Target, ribosomal silencing factor RsfS from Planctomycetota: MNSESDKQDKTPPPAAPLPQSEAVGSLASPEQIEYSRALAMAAVKCAAENRGQDIILLDLTQQTALFDFFVIASGSSRRQLTAMGEEIDRVLKHEHNERRLSVAGYDESRWIVLDYGNIVVHLFDEETREYYDLESLWADGKQVDISQVVAEASAHMAKLSE

Starting minibinder, 79 residues: MSEQEELRARLDALSAKLDAGETSRKVLEDAFKWIKDYLKYYEKNKGDTSEAFQELKLGFAEFSREAMRAMAENIAVRR

The two are predicted to dock like this:
């Protein structure tokens, strides 16, 4: 049986620079959502490469029009949380031409917020994550399957350790 | 007063406090509760196309960013 193979060549949209925006999330086109997804996945990969724990990606596009995705991760120390946040910001700026709208929480390093508009990255220590429990607050947001991205990050880091 | 009008009034009062630099534990807890209440309201009313609904939605977006930054910056004083 030789039907024409239906290769879905879904290349993500190019990482075109978006202008810095003070606008909060609005009704997003499918193209904007796909760009936001790629950006959030880059942050997930970076968190995994920097020993981020319990990494989740919440799709909020069906729950609210104001944010597309939250990336949430835990760290085991202030130093690790700070390093993870700085590396995520560096990667998004240099590889995706994305500038954050704001950042908060580095001084205390219990909850670091990296706000890029349509995506927001939340880095927590375990106690603070449990208290605010953003996963439950945004519970109707769907968790995105990040297992392949995390597996690729783990494989990459294992090679570097040799 | 409708739920929408109550949410708007609470938003304006909390936003004024945050703009004035009031970041006490109570102010931040009230801000977080407002966010939770708004999200429940939004889910019930997300088909609403009225101008007032859209204005509250925009106000929520600006406020939630400000409040989350303030909460993240003031966690140590929570004790």
């Amino acid at each position: 049986m030789n039907s024409e193979s239906d290769k879905q060549d879904k290349t993500p949209p190019p990482a075109a620079p978006l202008p810095q925006s003070e606008a909060v999330g609005s009704l997003a086109s499918p193209e904007q959502i796909e760009y936001s997804r790629a950006l959030a996945m880059a942050a997930v990969k970076c968190a995994a490469e920097n020993r981020g724990q319990d990494i989740i990606l919440l799709d909020l596009t069906q729950q609210t029009a104001l944010f597309d995705f939250f990336v949430i991760a835990s760290g085991s120390s202030r130093r690790q949380l700070t390093a993870m946040g700085e590396e995520i910001d560096r990667v998004l700026k240099h590889e995706h031409n994305e500038r954050r709208l704001s950042v908060a929480g580095y001084d205390e390093s219990r909850w670091i917020v990296l706000d890029y508009g349509n995506i927001v990255v939340h880095l927590f220590d375990e106690e603070t994550r449990e208290y605010y429990d953003l996963e439950s607050l945004w519970a109707d947001g769907k968790q995105v399957d990040i297992s392949q991205v995390v597996a690729e990050a783990s494989a990459h880091m294992a090679k570097l350790s040799e | 007063m409708s739920e929408q009008e109550e949410l708007r009034a609470r938003l304006d009062a909390l936003s004024a406090k945050l703009d004035a630099g009031e970041t006490s534990r109570k102010v931040l807890e009230d801000a977080f509760k407002w966010i939770k209440d708004y999200l429940k309201y939004y889910e019930k009313n997300k088909g609403d196309t009225s101008e007032a609904f859209q204005e509250l939605k925009l106000g929520f977006a600006e406020f939630s960013r400000e409040a989350m930054r303030a909460m993240a910056e003031n966690i140590a004083v929570r004790r």

The binder's second and third helices and the following loop cover a largely hydrophobic site, including target Leu66, Phe67, Trp111, Tyr132, Leu137 and Trp138, along with the acidic Asp115 and Asp140. All structures and outcomes here are computed predictions, not laboratory measurements. Each round mutates the parent, the best binder design so far.

## Round 1

Binder Tyr42, in helix 2, rests against target Gln63 and Thr64. What does p.Tyr42Gln do?

Prediction: It is expected to reduce affinity. No reliable pose emerges, but glutamine may lack the broad packing surface of the ring.

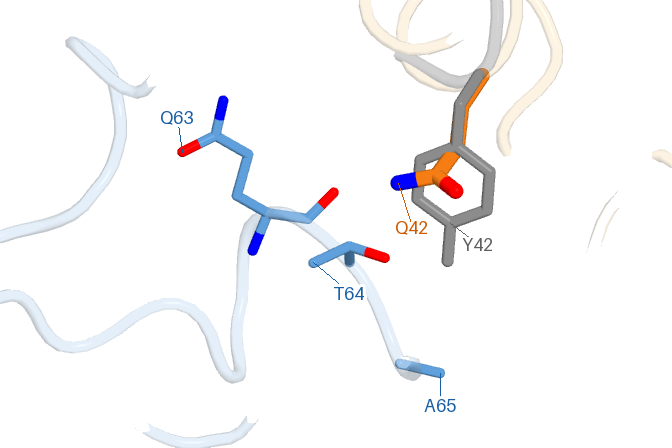
The p.Tyr42Gln site near target Gln63, Thr64 and Ala65, with the old side chain gray, the new one orange and target residues blue. Here and below, any dashes link polar atoms that lie close in one sampled model; a bond that most other predictions lack is treated as absent in the text.

## Round 2

Binder Lys36 (helix 2) contacts target Leu137, while Ser64 (helix 3) grazes target Phe67. How do p.Lys36Tyr and p.Ser64Leu fare together?

Prediction: The pair underperforms in silico. The binder cannot be placed with confidence; added bulk at either position could be responsible.

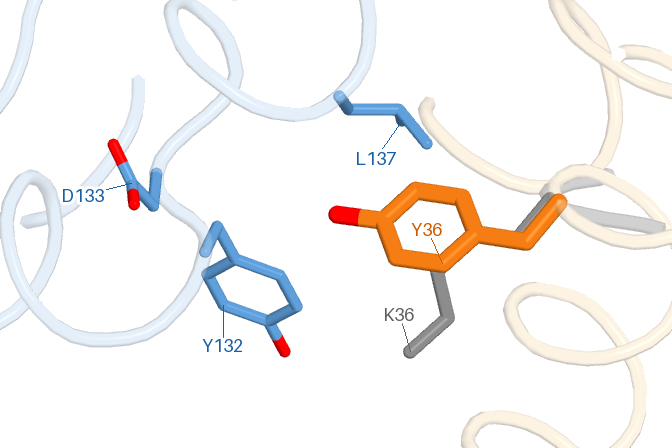
The p.Lys36Tyr site with target Tyr132, Asp133 and Leu137.

## Round 3

Binder Leu39, in helix 2, lies against target Leu137 and Trp138. What follows from p.Leu39Ala?

Prediction: The variant is expected to be a much stronger binder and becomes the parent. Ala39 only brushes Leu137, but binder Phe32, Lys57 and Glu62 gain contacts with target Tyr131, Gln63 and Leu66, respectively, as a few others disappear. A smaller side chain may let the helices settle more favorably.

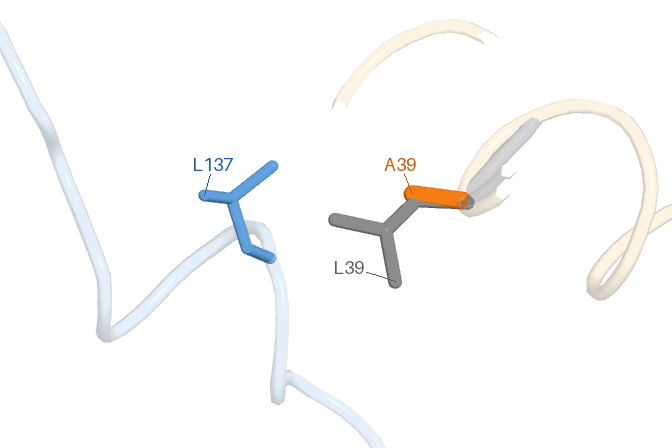
The p.Leu39Ala site beside target Leu137.

## Round 4

Binder Arg69 (helix 3) now only skims target Ser102 and Ala104, and loop residue Ala76 meets target Glu108. What about p.Arg69Lys with p.Ala76Leu?

Prediction: Predicted binding is greatly improved, and both mutations are kept. Lys69 forms a salt bridge to target Asp115, hydrogen-bonds to Ser102 and contacts Ala104 and Val113. Leu76 lies against target Tyr131 and Tyr132, its backbone hydrogen-bonding to the latter. Charge pairing, hydrophobic burial or both may contribute.

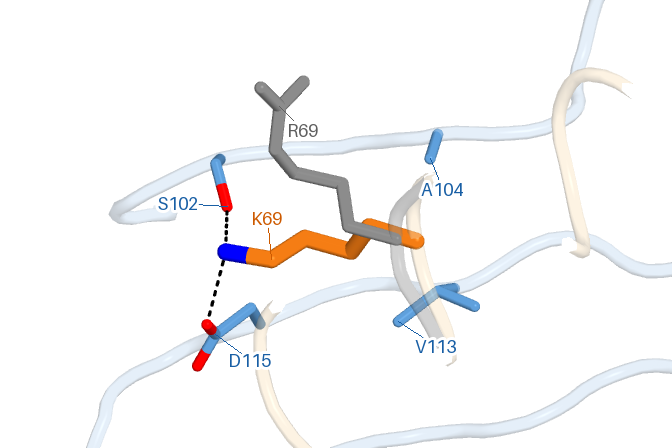
The p.Arg69Lys site with target Ser102, Ala104, Val113 and Asp115.

## Round 5

Binder Phe60, in helix 3, sits against target Trp138. Does the hydroxyl added by p.Phe60Tyr matter?

Prediction: It is predicted to weaken binding sharply. The binder shifts, and Tyr60 leaves Trp138 for target Val24 and Leu66, hydrogen-bonding to Thr64. The original nonpolar setting probably suits a hydroxyl poorly.

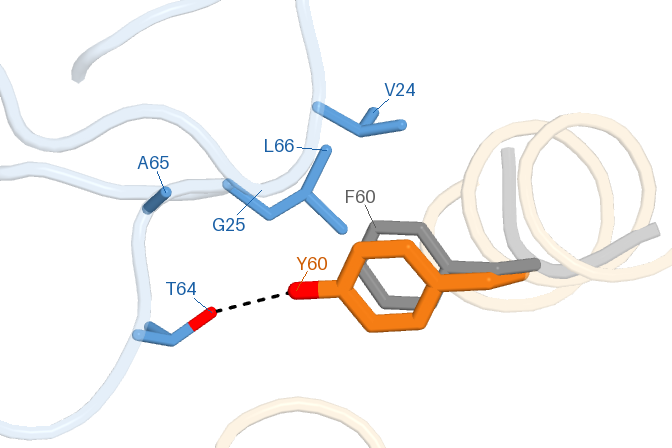
The p.Phe60Tyr site with target Val24, Thr64 and Leu66.

## Round 6

Binder Phe32 (helix 2) contacts target Tyr131 and Tyr132; loop residue Asn74 grazes target Glu108 and Tyr132. What do p.Phe32Arg and p.Asn74Leu do?

Prediction: Together they are expected to reduce affinity. Arg32 keeps both tyrosine contacts and hydrogen-bonds to the Tyr131 backbone, while Leu74 stays peripheral. The cost may lie elsewhere, as binder Lys46 and Lys57 lose polar links to target Asp140 and Gln63.

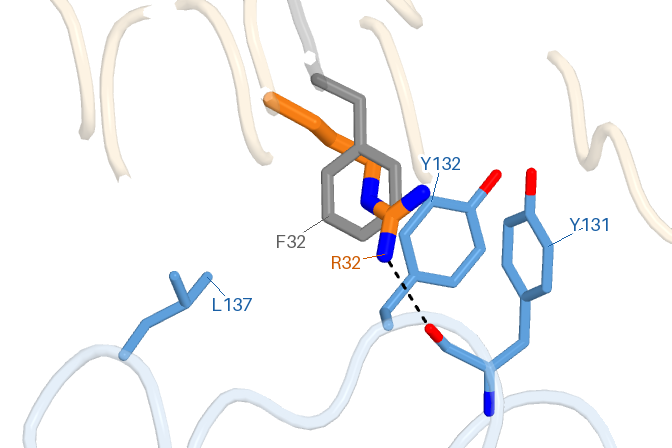
The p.Phe32Arg site with target Tyr131, Tyr132 and Leu137.

## Round 7

Binder Ala72, in helix 3, touches target Ala104 and Trp111. How does p.Ala72Leu compare?

Prediction: It underperforms badly in silico, with no dependable pose. The helix probably runs too close to the target's strands to fit leucine.

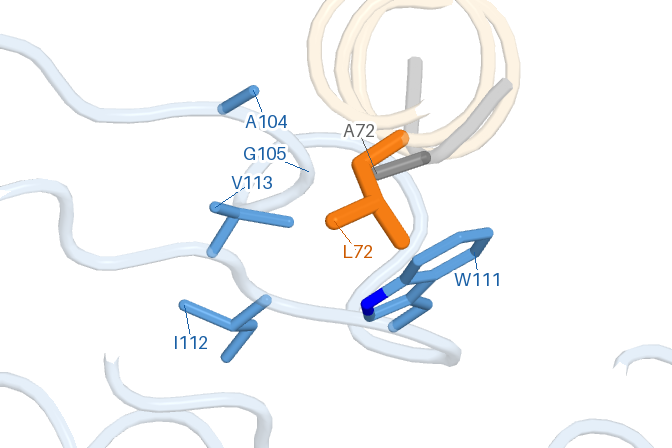
The p.Ala72Leu site with target Ala104, Trp111 and Val113.

## Round 8

Binder Ala72 faces target Ala104 and Trp111, and Leu76 engages target Tyr131 and Tyr132. What happens with p.Ala72His and p.Leu76Phe?

Prediction: Predicted binding is greatly reduced, and the binder's placement is uncertain. Crowding at position 72 would fit round 7, though Phe76 may contribute.

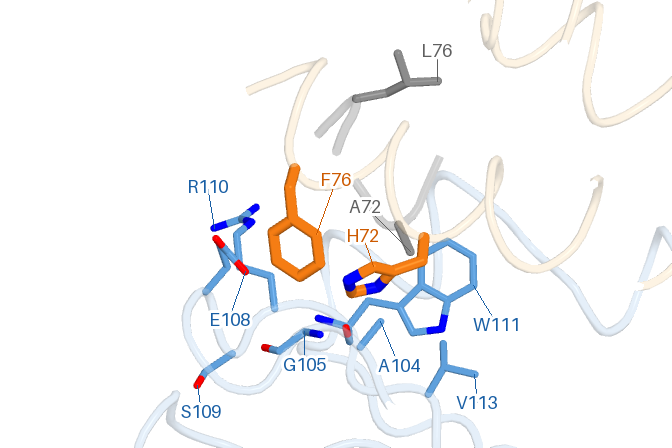
The p.Ala72His and p.Leu76Phe sites with target Ala104, Glu108 and Trp111.

## Round 9

Binder Ala61, in helix 3, touches target Leu66. What if p.Ala61Trp accompanies p.Ala72Leu, opposite target Ala104 and Trp111?

Prediction: This is expected to be a far weaker binder, without a trustworthy pose. Leu72 alone already does badly, so the effect of Trp61 is unclear.

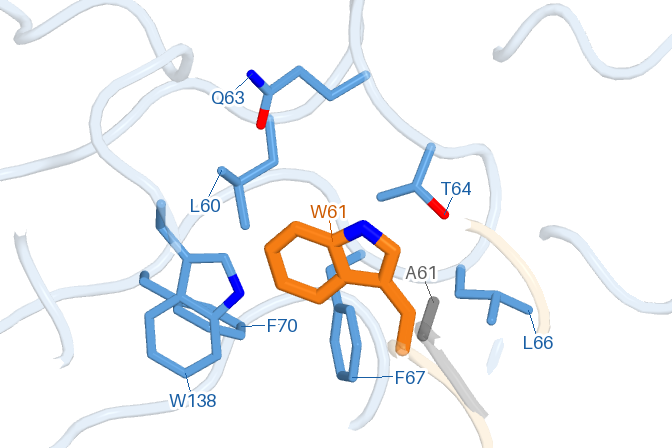
The p.Ala61Trp site with target Leu66, Phe67 and Trp138.

## Round 10

Binder Gln54 (helix 3) brushes target Val24, while Leu76 contacts target Tyr131 and Tyr132. How do p.Gln54Leu and p.Leu76Pro fare?

Prediction: They are predicted to weaken binding. Neither new residue holds a contact, the pose moves, and binder Ile75 loses target Glu108 and Thr128. Proline may distort the loop, although it is not tested alone.

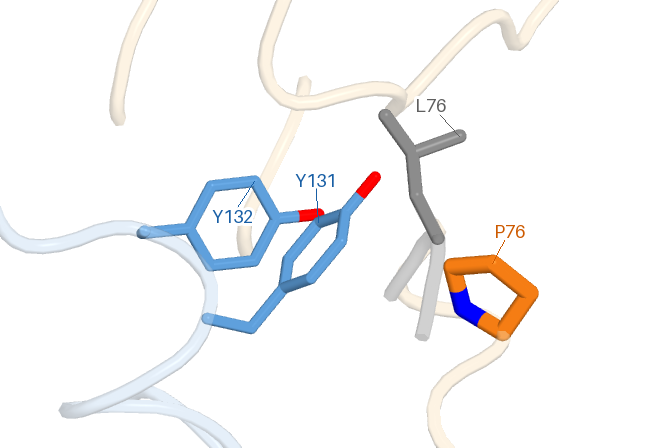
The p.Leu76Pro site with target Tyr131 and Tyr132.

## Round 11

In helix 3, binder Glu62 touches target Leu66, and Lys69 pairs with target Asp115. What follows from p.Glu62Asp with p.Lys69Arg?

Prediction: A large drop in affinity is expected. The shorter Asp62 loses Leu66; Arg69 keeps target Ser102 and Ala104 but lacks the salt bridge and the Val113 contact. Binder Ala72, Leu76 and Val77 also lose contacts. Lysine may fit better, but either mutation could be responsible.

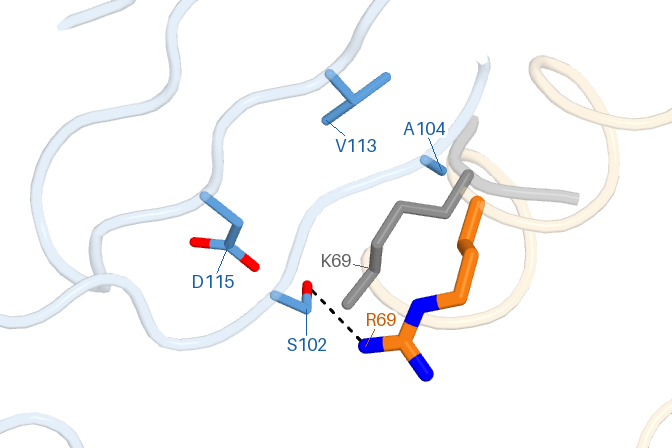
The p.Lys69Arg site with target Ser102, Ala104, Val113 and Asp115.

## Round 12

Binder Glu55, in helix 3, makes no lasting target contact. Does p.Glu55Ile change anything?

Prediction: Predicted binding is much reduced. Ile55 also stays off the target, yet the binder shifts: its Phe32 and Ile35 lose contacts, while its Thr23 and Arg25 reach target Tyr132 and Tyr131. Local contacts do not explain this.

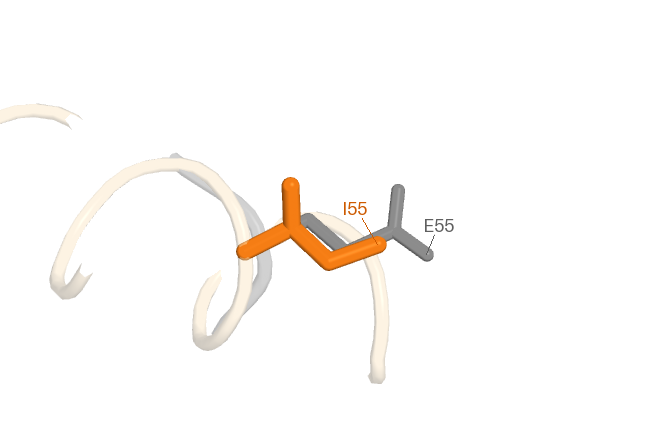
The p.Glu55Ile site, with no target residue near enough to draw.

## Round 13

Binder Ala61 and Glu62 both meet target Leu66. What is the effect of p.Ala61Trp with p.Glu62Val?

Prediction: The variant underperforms by a wide margin in silico. Trp61 keeps Leu66, Val62 loses it, and contacts rearrange much as in round 12. Tryptophan's bulk is a plausible but unproven cause.

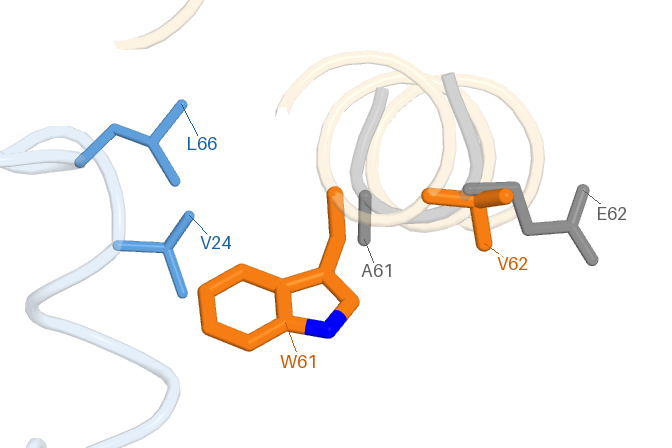
The p.Ala61Trp and p.Glu62Val sites with target Val24 and Leu66.

## Round 14

Binder Ile35, in helix 2, rests on target Leu137. How does p.Ile35Leu compare?

Prediction: It is expected to enhance affinity and joins the parent. Leu35 keeps the contact, and binder Ala39 now also settles against Leu137. Moving the side chain's branch point may allow a closer fit.

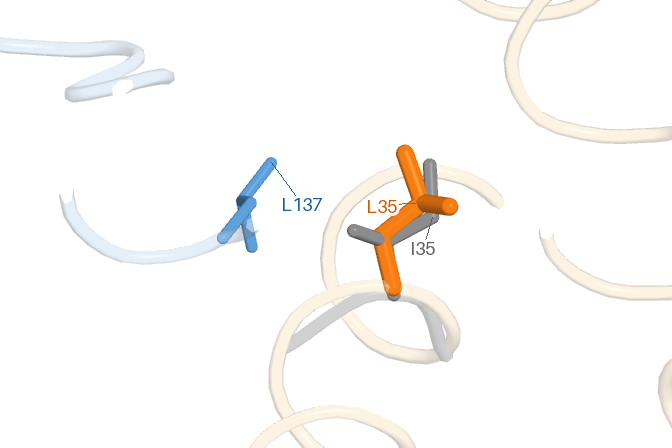
The p.Ile35Leu site beside target Leu137.

## Round 15

Binder Leu35 now contacts target Leu137. What does p.Leu35Lys do?

Prediction: It is predicted to weaken binding greatly. In a shifted pose, Lys35 only grazes target Gln63 and Trp138, and binder Phe32 and Ala39 lose their contacts. This hydrophobic patch probably resists burying a charge.

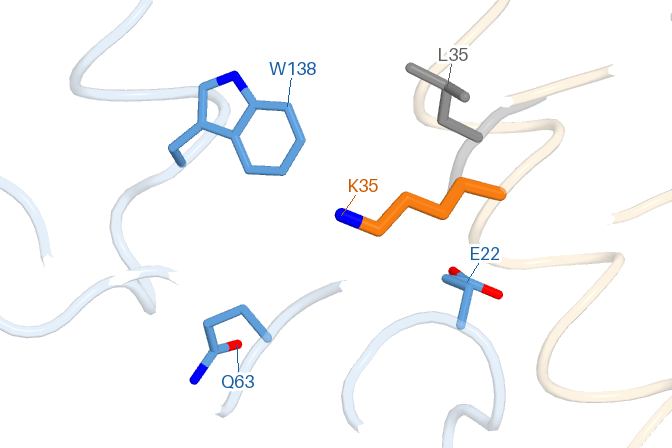
The p.Leu35Lys site with target Glu22, Gln63 and Trp138.

## What the predictions favor

The best design carries p.Ile35Leu, p.Leu39Ala, p.Arg69Lys and p.Ala76Leu, and far outperforms the start in silico, with a confidently modelled interface.

Its sequence: MSEQEELRARLDALSAKLDAGETSRKVLEDAFKWLKDYAKYYEKNKGDTSEAFQELKLGFAEFSREAMKAMAENILVRR

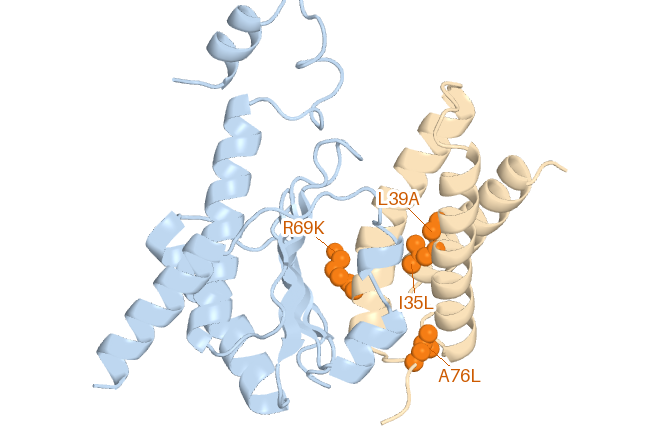
The whole complex, with the target pale blue, the binder pale orange and side chains that differ from the start as orange spheres.

On binder helix 2, the predictions favor nonpolar side chains: Phe32 against target Tyr131 and Tyr132, and Leu35 with a small Ala39 against target Leu137. On helix 3, they favor Phe60 at target Trp138, a compact Ala72 at target Ala104 and Trp111, and Lys69 paired with target Asp115, although Lys69 is never tested alone. Binder Arg65 shares that aspartate, and binder Met68, Met71 and Ile75 surround target Trp111; none of these is varied. In the loop, hydrophobic Leu76 appears to suit the target tyrosines.

The predictions disfavor bulk at binder position 72 and possibly 61, a hydroxyl on Phe60, a positive charge at 35 and perhaps proline at 76. They also favor keeping Glu55 over isoleucine, even though it makes no steady contact with the target.